A nanobody against the ThsB TIR-like domain

The starting design is a 122-residue nanobody that lays its CDR3 loop along a strand of its target, a Thoeris protein ThsB TIR-like domain-containing protein from Actinomycetes.

Target sequence: MANKTVFIAFAKEDERTRDLFVGQRKLGNTPYDWTDMSVKNPYDTEWKERVRTRIRRSDGVIALISSSTPNAAGQLWEIKCAREEDKPLLGIWIEDGYRTKPVQMGTAPCKTWTWQNVGDFIDGL

Starting nanobody: EVQLVESGGGLVQPGGSLTLSCAASGSTSNIIITAWYRQAPGKKRELVAGITANGGTFYMDSVKGRFTISRDNAKNSVYLQMNSLRAEDTAVYYCAALAQDPYDDNIFHLYWGQGTLVTVSS

The two are predicted to dock like this:
Amino acid sequence: MANKTVFIAFAKEDERTRDLFVGQRKLGNTPYDWTDMSVKNPYDTEWKERVRTRIRRSDGVIALISSSTPNAAGQLWEIKCAREEDKPLLGIWIEDGYRTKPVQMGTAPCKTWTWQNVGDFIDGL
Amino acid sequence: EVQLVESGGGLVQPGGSLTLSCAASGSTSNIIITAWYRQAPGKKRELVAGITANGGTFYMDSVKGRFTISRDNAKNSVYLQMNSLRAEDTAVYYCAALAQDPYDDNIFHLYWGQGTLVTVSS
């Protein structure tokens, strides 16, 4: 069974929800724990090249969609990049009552947040 | 890098019990979810149970009440206690771990073990 790599695209405002999505242990308060890698700058060519490289190496992309997504230019660029690179792409609704699919998702599906839906996507990679 | 080694599979009669073990080595502090999958011949691999770094657990409906997942952090091991086994539980059971990339918080790596066979037969 082959190991897989997944890129998770999320709005900066959803960083805490992303942590819950992956079941990550809550980090304590640290003076400097948000690395430069978490800073998204869709107007920076070097940032975009680094992201594209990581998406190319990934087997699939999951986008965590919330009401913050329409204004998250970095996340929207990551989603667009996944489609440009022809990567398997799944959107996950992470906010109750919000079901607006970003245009950047194109024909890629958006589904409710369940481990079955995530597992089905990963199994198909 | 994470390596996973399953053990504990075997032949058991219906109604019997088995305990599967998944021992993790390598960069185990980056593991955020460990899960058991199973695959019967000719069927799709399916998620059975999982445990998060926070201790949260989740189970597929058909195993709730019969299977229990647990973790021993001192041994870097995750266990699946399988009770009241049925013929439909016959499958190869795989341990999987989702680990965060140490340099990129958008990147996650899924690692698989080799599998351990569980046969439930009269």
């Amino acid at each position: 069974m082959a190991n897989k790599t997944v890129f998770i695209a999320f709005a900066k405002e959803d960083e805490r929800t992303r942590d819950l999505f992956v079941g990550q242990r809550k980090l304590g308060n640290t003076p400097y724990d948000w690395t430069d890698m978490s800073v998204k700058n869709p107007y920076d060519t070097e940032w975009k090249e680094r992201v594209r490289t990581r998406i190319r190496r990934s087997d699939g992309v999951i986008a965590l969609i919330s009401s913050s997504t329409p204004n998250a230019a970095g996340q929207l660029w990551e989603i667009k990049c996944a489609r440009e690179e022809d990567k398997p792409l799944l959107g996950i609704w992470i906010e109750d009552g919000y079901r607006t699919k970003p245009v950047q998702m194109g024909t890629a599906p958006c589904k409710t947040w369940t481990w079955q839906n995530v597992g089905d996507f990963i199994d198909g990679l | 890098e994470v390596q996973l080694v399953e053990s504990g599979g075997g032949l058991v009669q219906p109604g019997g019990s088995l305990t599967l073990s998944c021992a993790a080595s390598g960069s185990t502090s980056n593991i955020i979810i460990t899960a058991w999958y199973r695959q019967a011949p000719g069927k799709k691999r399916e998620l059975v149970a999982g445990i998060t770094a926070n201790g949260g657990t989740f189970y597929m409906d058909s195993v709730k009440g019969r299977f229990t997942i647990s973790r021993d952090n001192a041994k870097n091991s995750v266990y699946l206690q399988m009770n009241s086994l049925r013929a439909e539980d016959t499958a190869v059971y795989y341990c999987a771990a989702l680990a965060q990339d140490p340099y990129d918080d958008n990147i996650f790596h899924l690692y698989w073990g080799q599998g351990t066979l569980v046969t439930v037969s009269s």

Every structure and effect on binding described here is computed, not measured. Numbering is sequential along each chain and follows no antibody scheme.

Binder residues N106, F108 and L110 pair their backbones with target I8, V6 and K4, while I107 and H109 lie against target T5. Binder I33 and F58 rest on the target's helical W115, and framework R45 forms a salt bridge with target D123. Each mutant is compared with the parent sequence, meaning the best design so far.

1. Would the H109E mutant bind better or worse than the parent sequence? Prediction: far worse. In CDR3, H109 lies against target T5 and hydrogen bonds to it. With glutamate there, the nanobody cannot be placed reliably, so the new contacts are unknown. A negative charge may be costly beside this strand. Histidine stays.

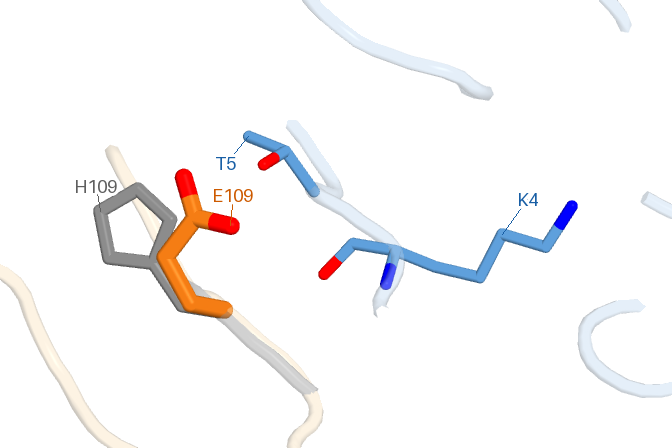
H109E laid onto the parent's pose near target K4 and T5, with the old side chain gray, the new one orange and target residues blue. Dashes in these pictures mark polar contacts in a single prediction; the discussion ignores those that don't recur across predictions.

2. With H109D, would the nanobody hold the target more firmly? Prediction: no, less firmly. This shorter acid also replaces the histidine that bonds to target T5, and it too leaves the pose uncertain. The two results suggest that the site dislikes a carboxylate at either length. The mutation is dropped.

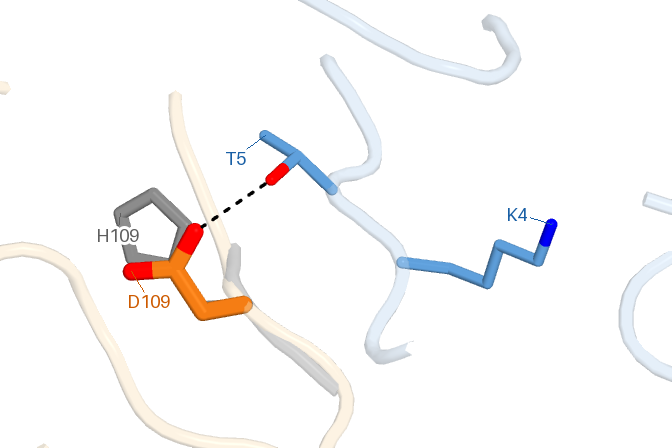
H109D beside target K4 and T5.

3. Briefly, what does H109Q do to binding? Prediction: little or nothing. Glutamine reproduces both the hydrogen bond and the packing that histidine has with target T5. It is nearly the shape of glutamate but neutral, which points to charge as the trouble with the acids. The parent sequence is unchanged.

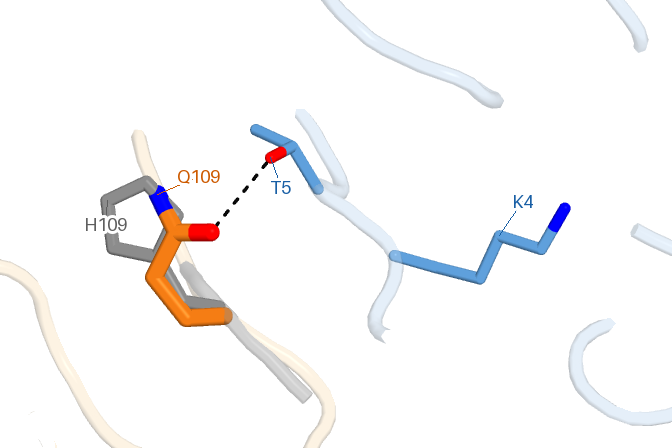
H109Q beside target K4 and T5.

4. What should we expect of F58L+F108L? Prediction: binding comparable to the parent's. In CDR2, leucine takes over the contact with target W115. In CDR3, L108 keeps the backbone bond to target V6 and the packing against I8 and V22. Smaller hydrophobic side chains appear adequate, although opposing effects could be cancelling. The pair is not carried forward.

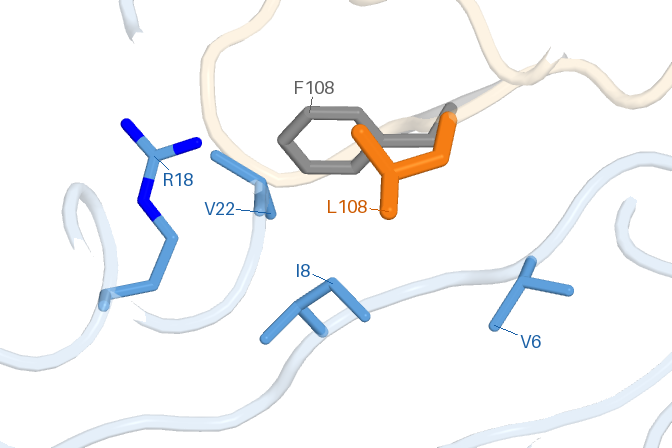
F108L among target V6, I8, R18 and V22.

5. Would D105Y+Y111T make this a worse binder or a better one? Prediction: better. In CDR3, D105 holds a negative charge close to target E15. Tyrosine removes that charge, keeps the backbone bond to target R18, packs against F10, R18 and M37, and hydrogen bonds to D19. Binder T111 touches target N3, as Y111 does in the parent. Less repulsion and more packing could explain the gain, but neither mutation is tested alone. Both enter the parent sequence.

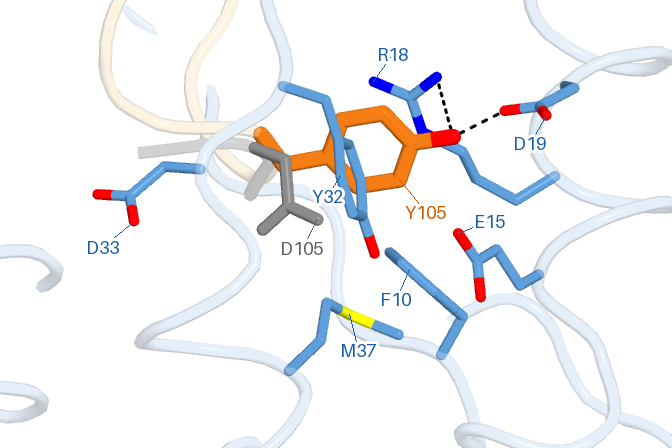
D105Y with target F10, E15, R18, D19 and M37.

6. Does the N54G mutant bind better or worse than this new parent? Prediction: neither, about the same. In CDR2, N54 leans on target R25, whereas glycine makes a backbone-to-backbone hydrogen bond with target G23. One small contact seems to pay for the other, and asparagine stays.

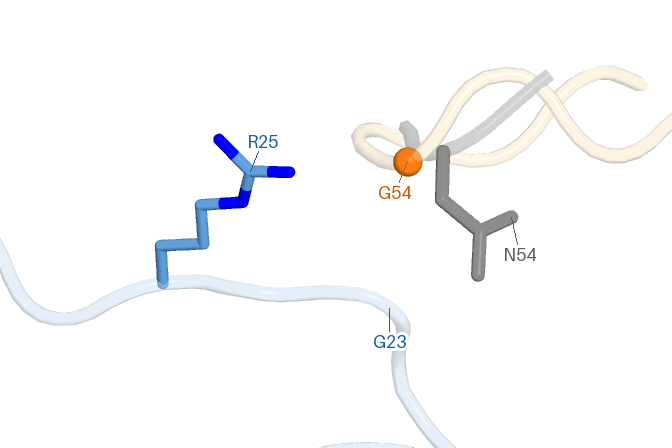
N54G near target G23 and R25.

7. Would F58W+Y105V give a firmer hold? Prediction: no, about as firm as before. Binder W58 still meets target W115. V105 keeps the backbone bond to target R18, but trades tyrosine's packing and its bond to D19 for a contact with target W34. Position 105 may therefore accept a smaller uncharged residue, unless the tryptophan is masking a loss. Neither mutation is kept.

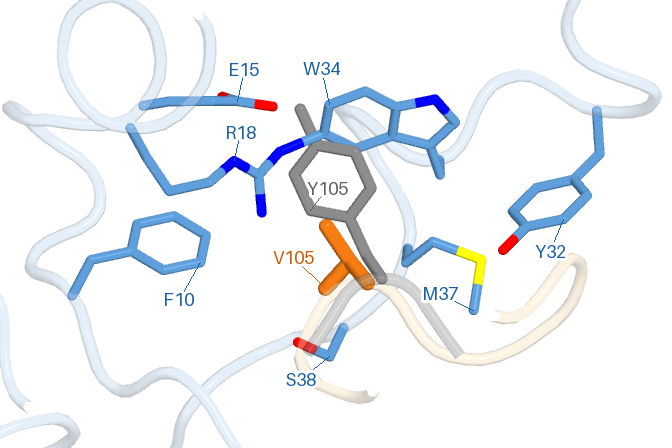
Y105V with target F10, E15, R18, W34 and M37.

8. In short, how does I33E+Y105V affect binding? Prediction: it impairs it severely. In the parent, I33 of CDR1 rests on target W115 and Y105 lies against target F10, R18 and M37. The mutant has no dependable pose. Since V105 is tolerated in the previous pairing, suspicion falls on the glutamate, which would put a charge against an aromatic surface. The pair is discarded.

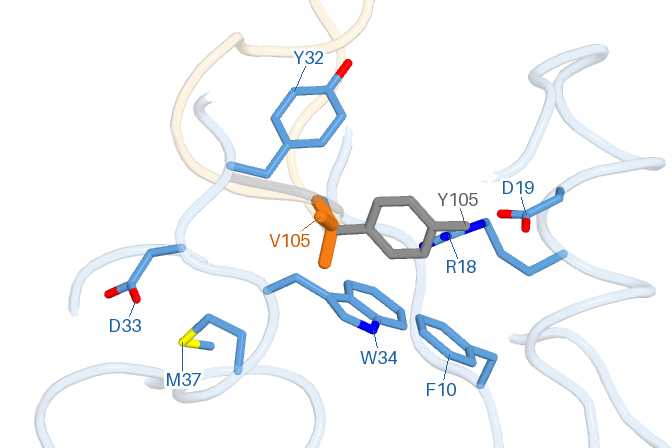
Y105V with target F10, R18, D19, W34 and M37.

9. What is the expected outcome of D104K? Prediction: likely comparable to the parent. Reversing this CDR3 charge removes a salt bridge with target R54, and the lysine lies against R54, near the positive R57. Binder N106 also loses its bond to R54, but I107 gains packing there and Y105 gains a backbone bond to target D36. These adjustments may offset the lost bridge. Aspartate is retained.

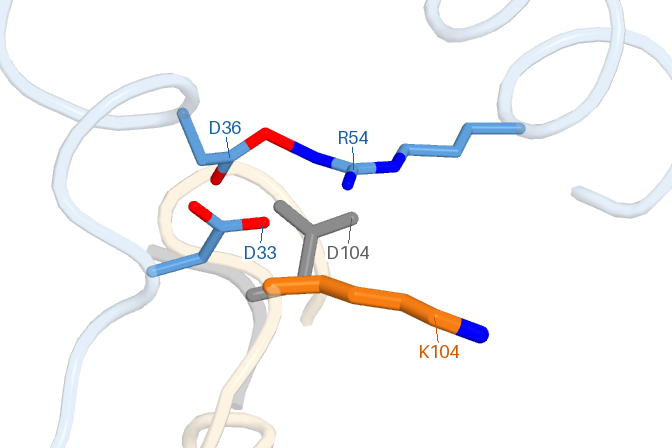
D104K near target D33, D36 and R54.

10. Suppose we make Y105S+I107G: is binding worse or better? Prediction: much worse. Serine removes the ring that meets target F10, R18 and M37, and glycine removes the side chain covering target T5 and F7. No trustworthy pose emerges. Lost packing and a more flexible CDR3 backbone are both plausible causes, and the blame cannot be divided. The parent stands.

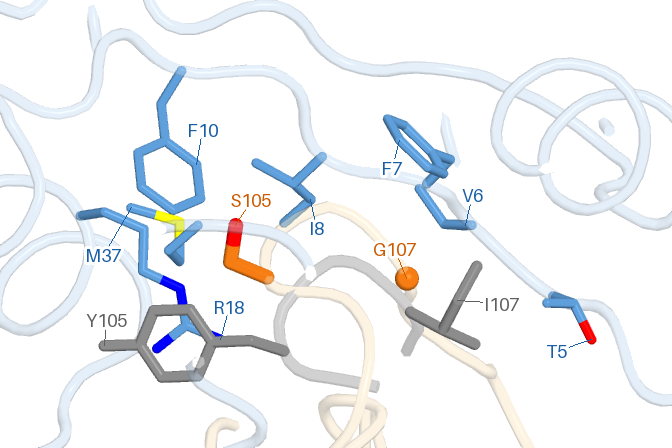
Y105S+I107G laid onto the parent's pose, with target T5, F7, F10, R18 and M37.

11. Would F108L alone bind better or worse than the parent sequence? Prediction: better. Leucine preserves the backbone bond to target V6 and the packing on I8 and V22, giving up phenylalanine's contact with R18. It may fit more comfortably between strand and helix, though no added contact explains the gain. Its earlier, neutral showing comes with F58L and a different parent, either of which could hide a benefit. F108L joins the parent sequence.

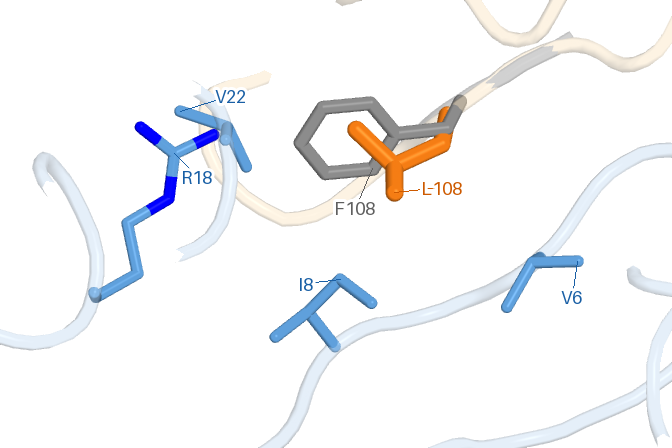
F108L with target V6, I8, R18 and V22.

12. With F58W+D101M, would the nanobody grip more firmly? Prediction: no, far less firmly. Binder position 58 stays on target W115, and neither residue at CDR3 position 101 makes a lasting target contact. Elsewhere, binder I107 loses its packing on target T5. These contacts hardly explain so large a drop, though replacing D101 might disturb the loop's shape. Both mutations are left behind.

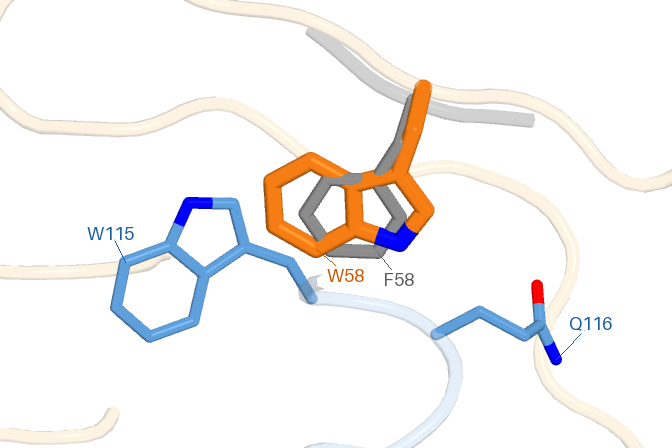
F58W beside target W115 and Q116.

13. Briefly, what does L98Y do to binding? Prediction: it impairs it. Near the start of CDR3, leucine and tyrosine both rest against target I122, so the contacts offer no clear cause. The larger ring and its hydroxyl may suit this hydrophobic spot less well. Leucine stays.

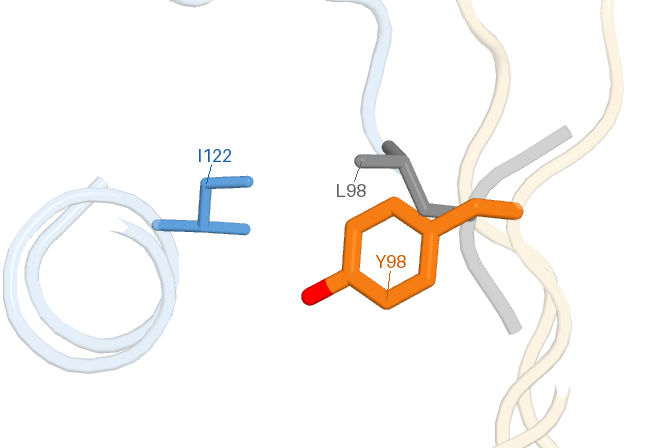
L98Y against target I122.

14. What do we expect from D101K+L110D? Prediction: greatly impaired binding. Binder L110 pairs its backbone with target K4 and packs against K4 and I122. The mutant docks differently, with D110 bonding to target T17 and touching L20, while the formerly unengaged position 101 forms a salt bridge with target D96. Charging a hydrophobic anchor plausibly upsets the original pose, although D101K may contribute. Neither is kept.

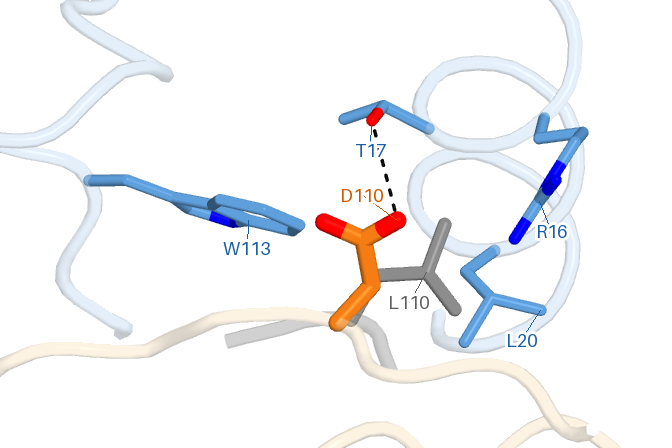
L110D with the old binder laid onto the new pose, near target R16, T17, L20 and W113.

15. Would Y105E make binding worse or better? Prediction: worse. Glutamate keeps the backbone bond to target R18 and touches F10 and W34, but it loses the bond to D19 and brings a negative charge back beside E15. Binder Q100 also loses its hydrogen bond to target R18. This supports the idea that an acid is unwelcome here. Tyrosine remains.

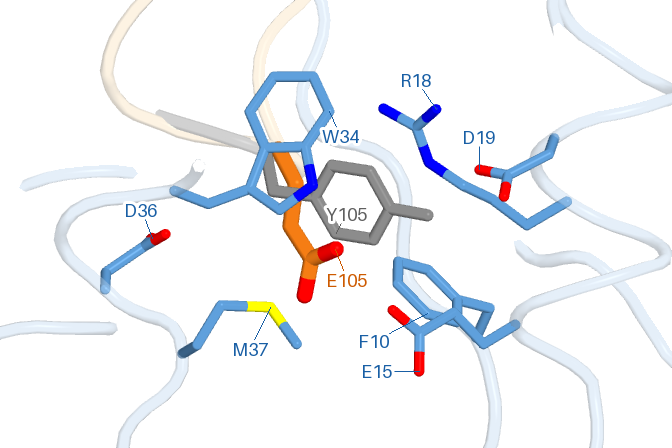
Y105E with target F10, E15, R18, D19 and W34.

16. Does the D101R mutant bind better or worse than the parent? Prediction: worse. Neither side chain touches the target consistently, so direct contacts do not explain it. Every mutant that replaces D101 loses ground, and this one isolates the position, suggesting an indirect role in loop shape or charge balance. D101 is retained.

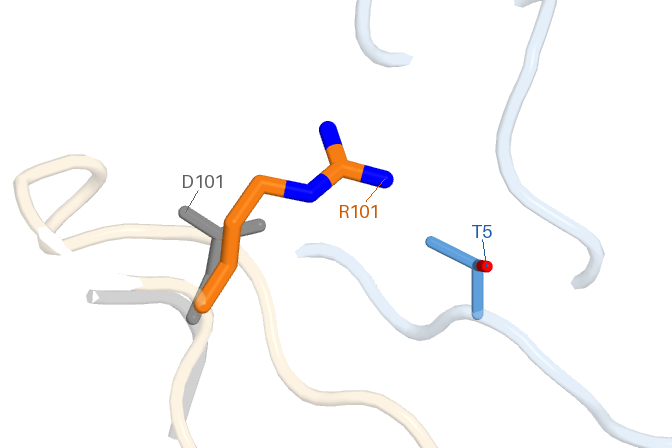
D101R shown with target T5.

17. Would I33V hold the target more firmly? Prediction: yes, more firmly. Valine is one carbon smaller than isoleucine, remains branched and hydrophobic, and keeps the CDR1 contact with target W115. It may settle more easily against the ring, though the unchanged contact cannot confirm this. I33V is kept.

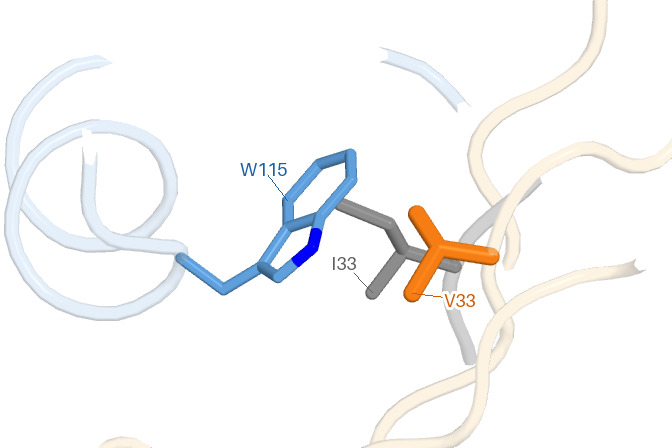
I33V against target W115.

The best design of the series carries I33V+D105Y+F108L+Y111T. Its predicted binding is far better than the starting design's, and its modelled interface is moderately confident.

Final nanobody: EVQLVESGGGLVQPGGSLTLSCAASGSTSNIIVTAWYRQAPGKKRELVAGITANGGTFYMDSVKGRFTISRDNAKNSVYLQMNSLRAEDTAVYYCAALAQDPYDYNILHLTWGQGTLVTVSS

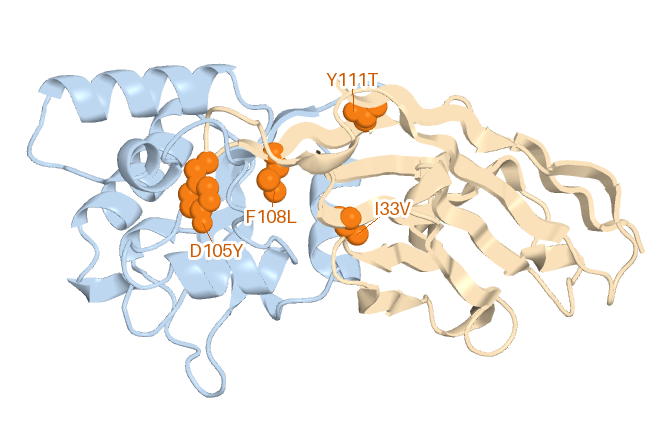
The final complex, with the target pale blue, the binder pale orange and the side chains that differ from the start as orange spheres.

What, then, does this target want? The predictions favor a CDR3 that pairs with the target's first strand through binder positions 106, 108 and 110, with hydrophobic side chains at 107 and 110 and leucine over phenylalanine at 108. Position 109 suits a neutral hydrogen-bonding residue, histidine or glutamine, facing target T5. Position 105 suits an uncharged side chain that can pack near target E15, such as tyrosine. Around this core, the predictions favor valine at 33 and a hydrophobic residue at 58 against target W115, and leucine at 98 against target I122. The salt bridge from binder D104 appears dispensable.

They disfavor acids at binder positions 105 and 109, tyrosine at 98, and the replacements tried for D101, despite its lack of steady contact. On the less direct evidence of paired mutations, they also argue against acids at 33 or 110, and against shrinking 105 and 107 together.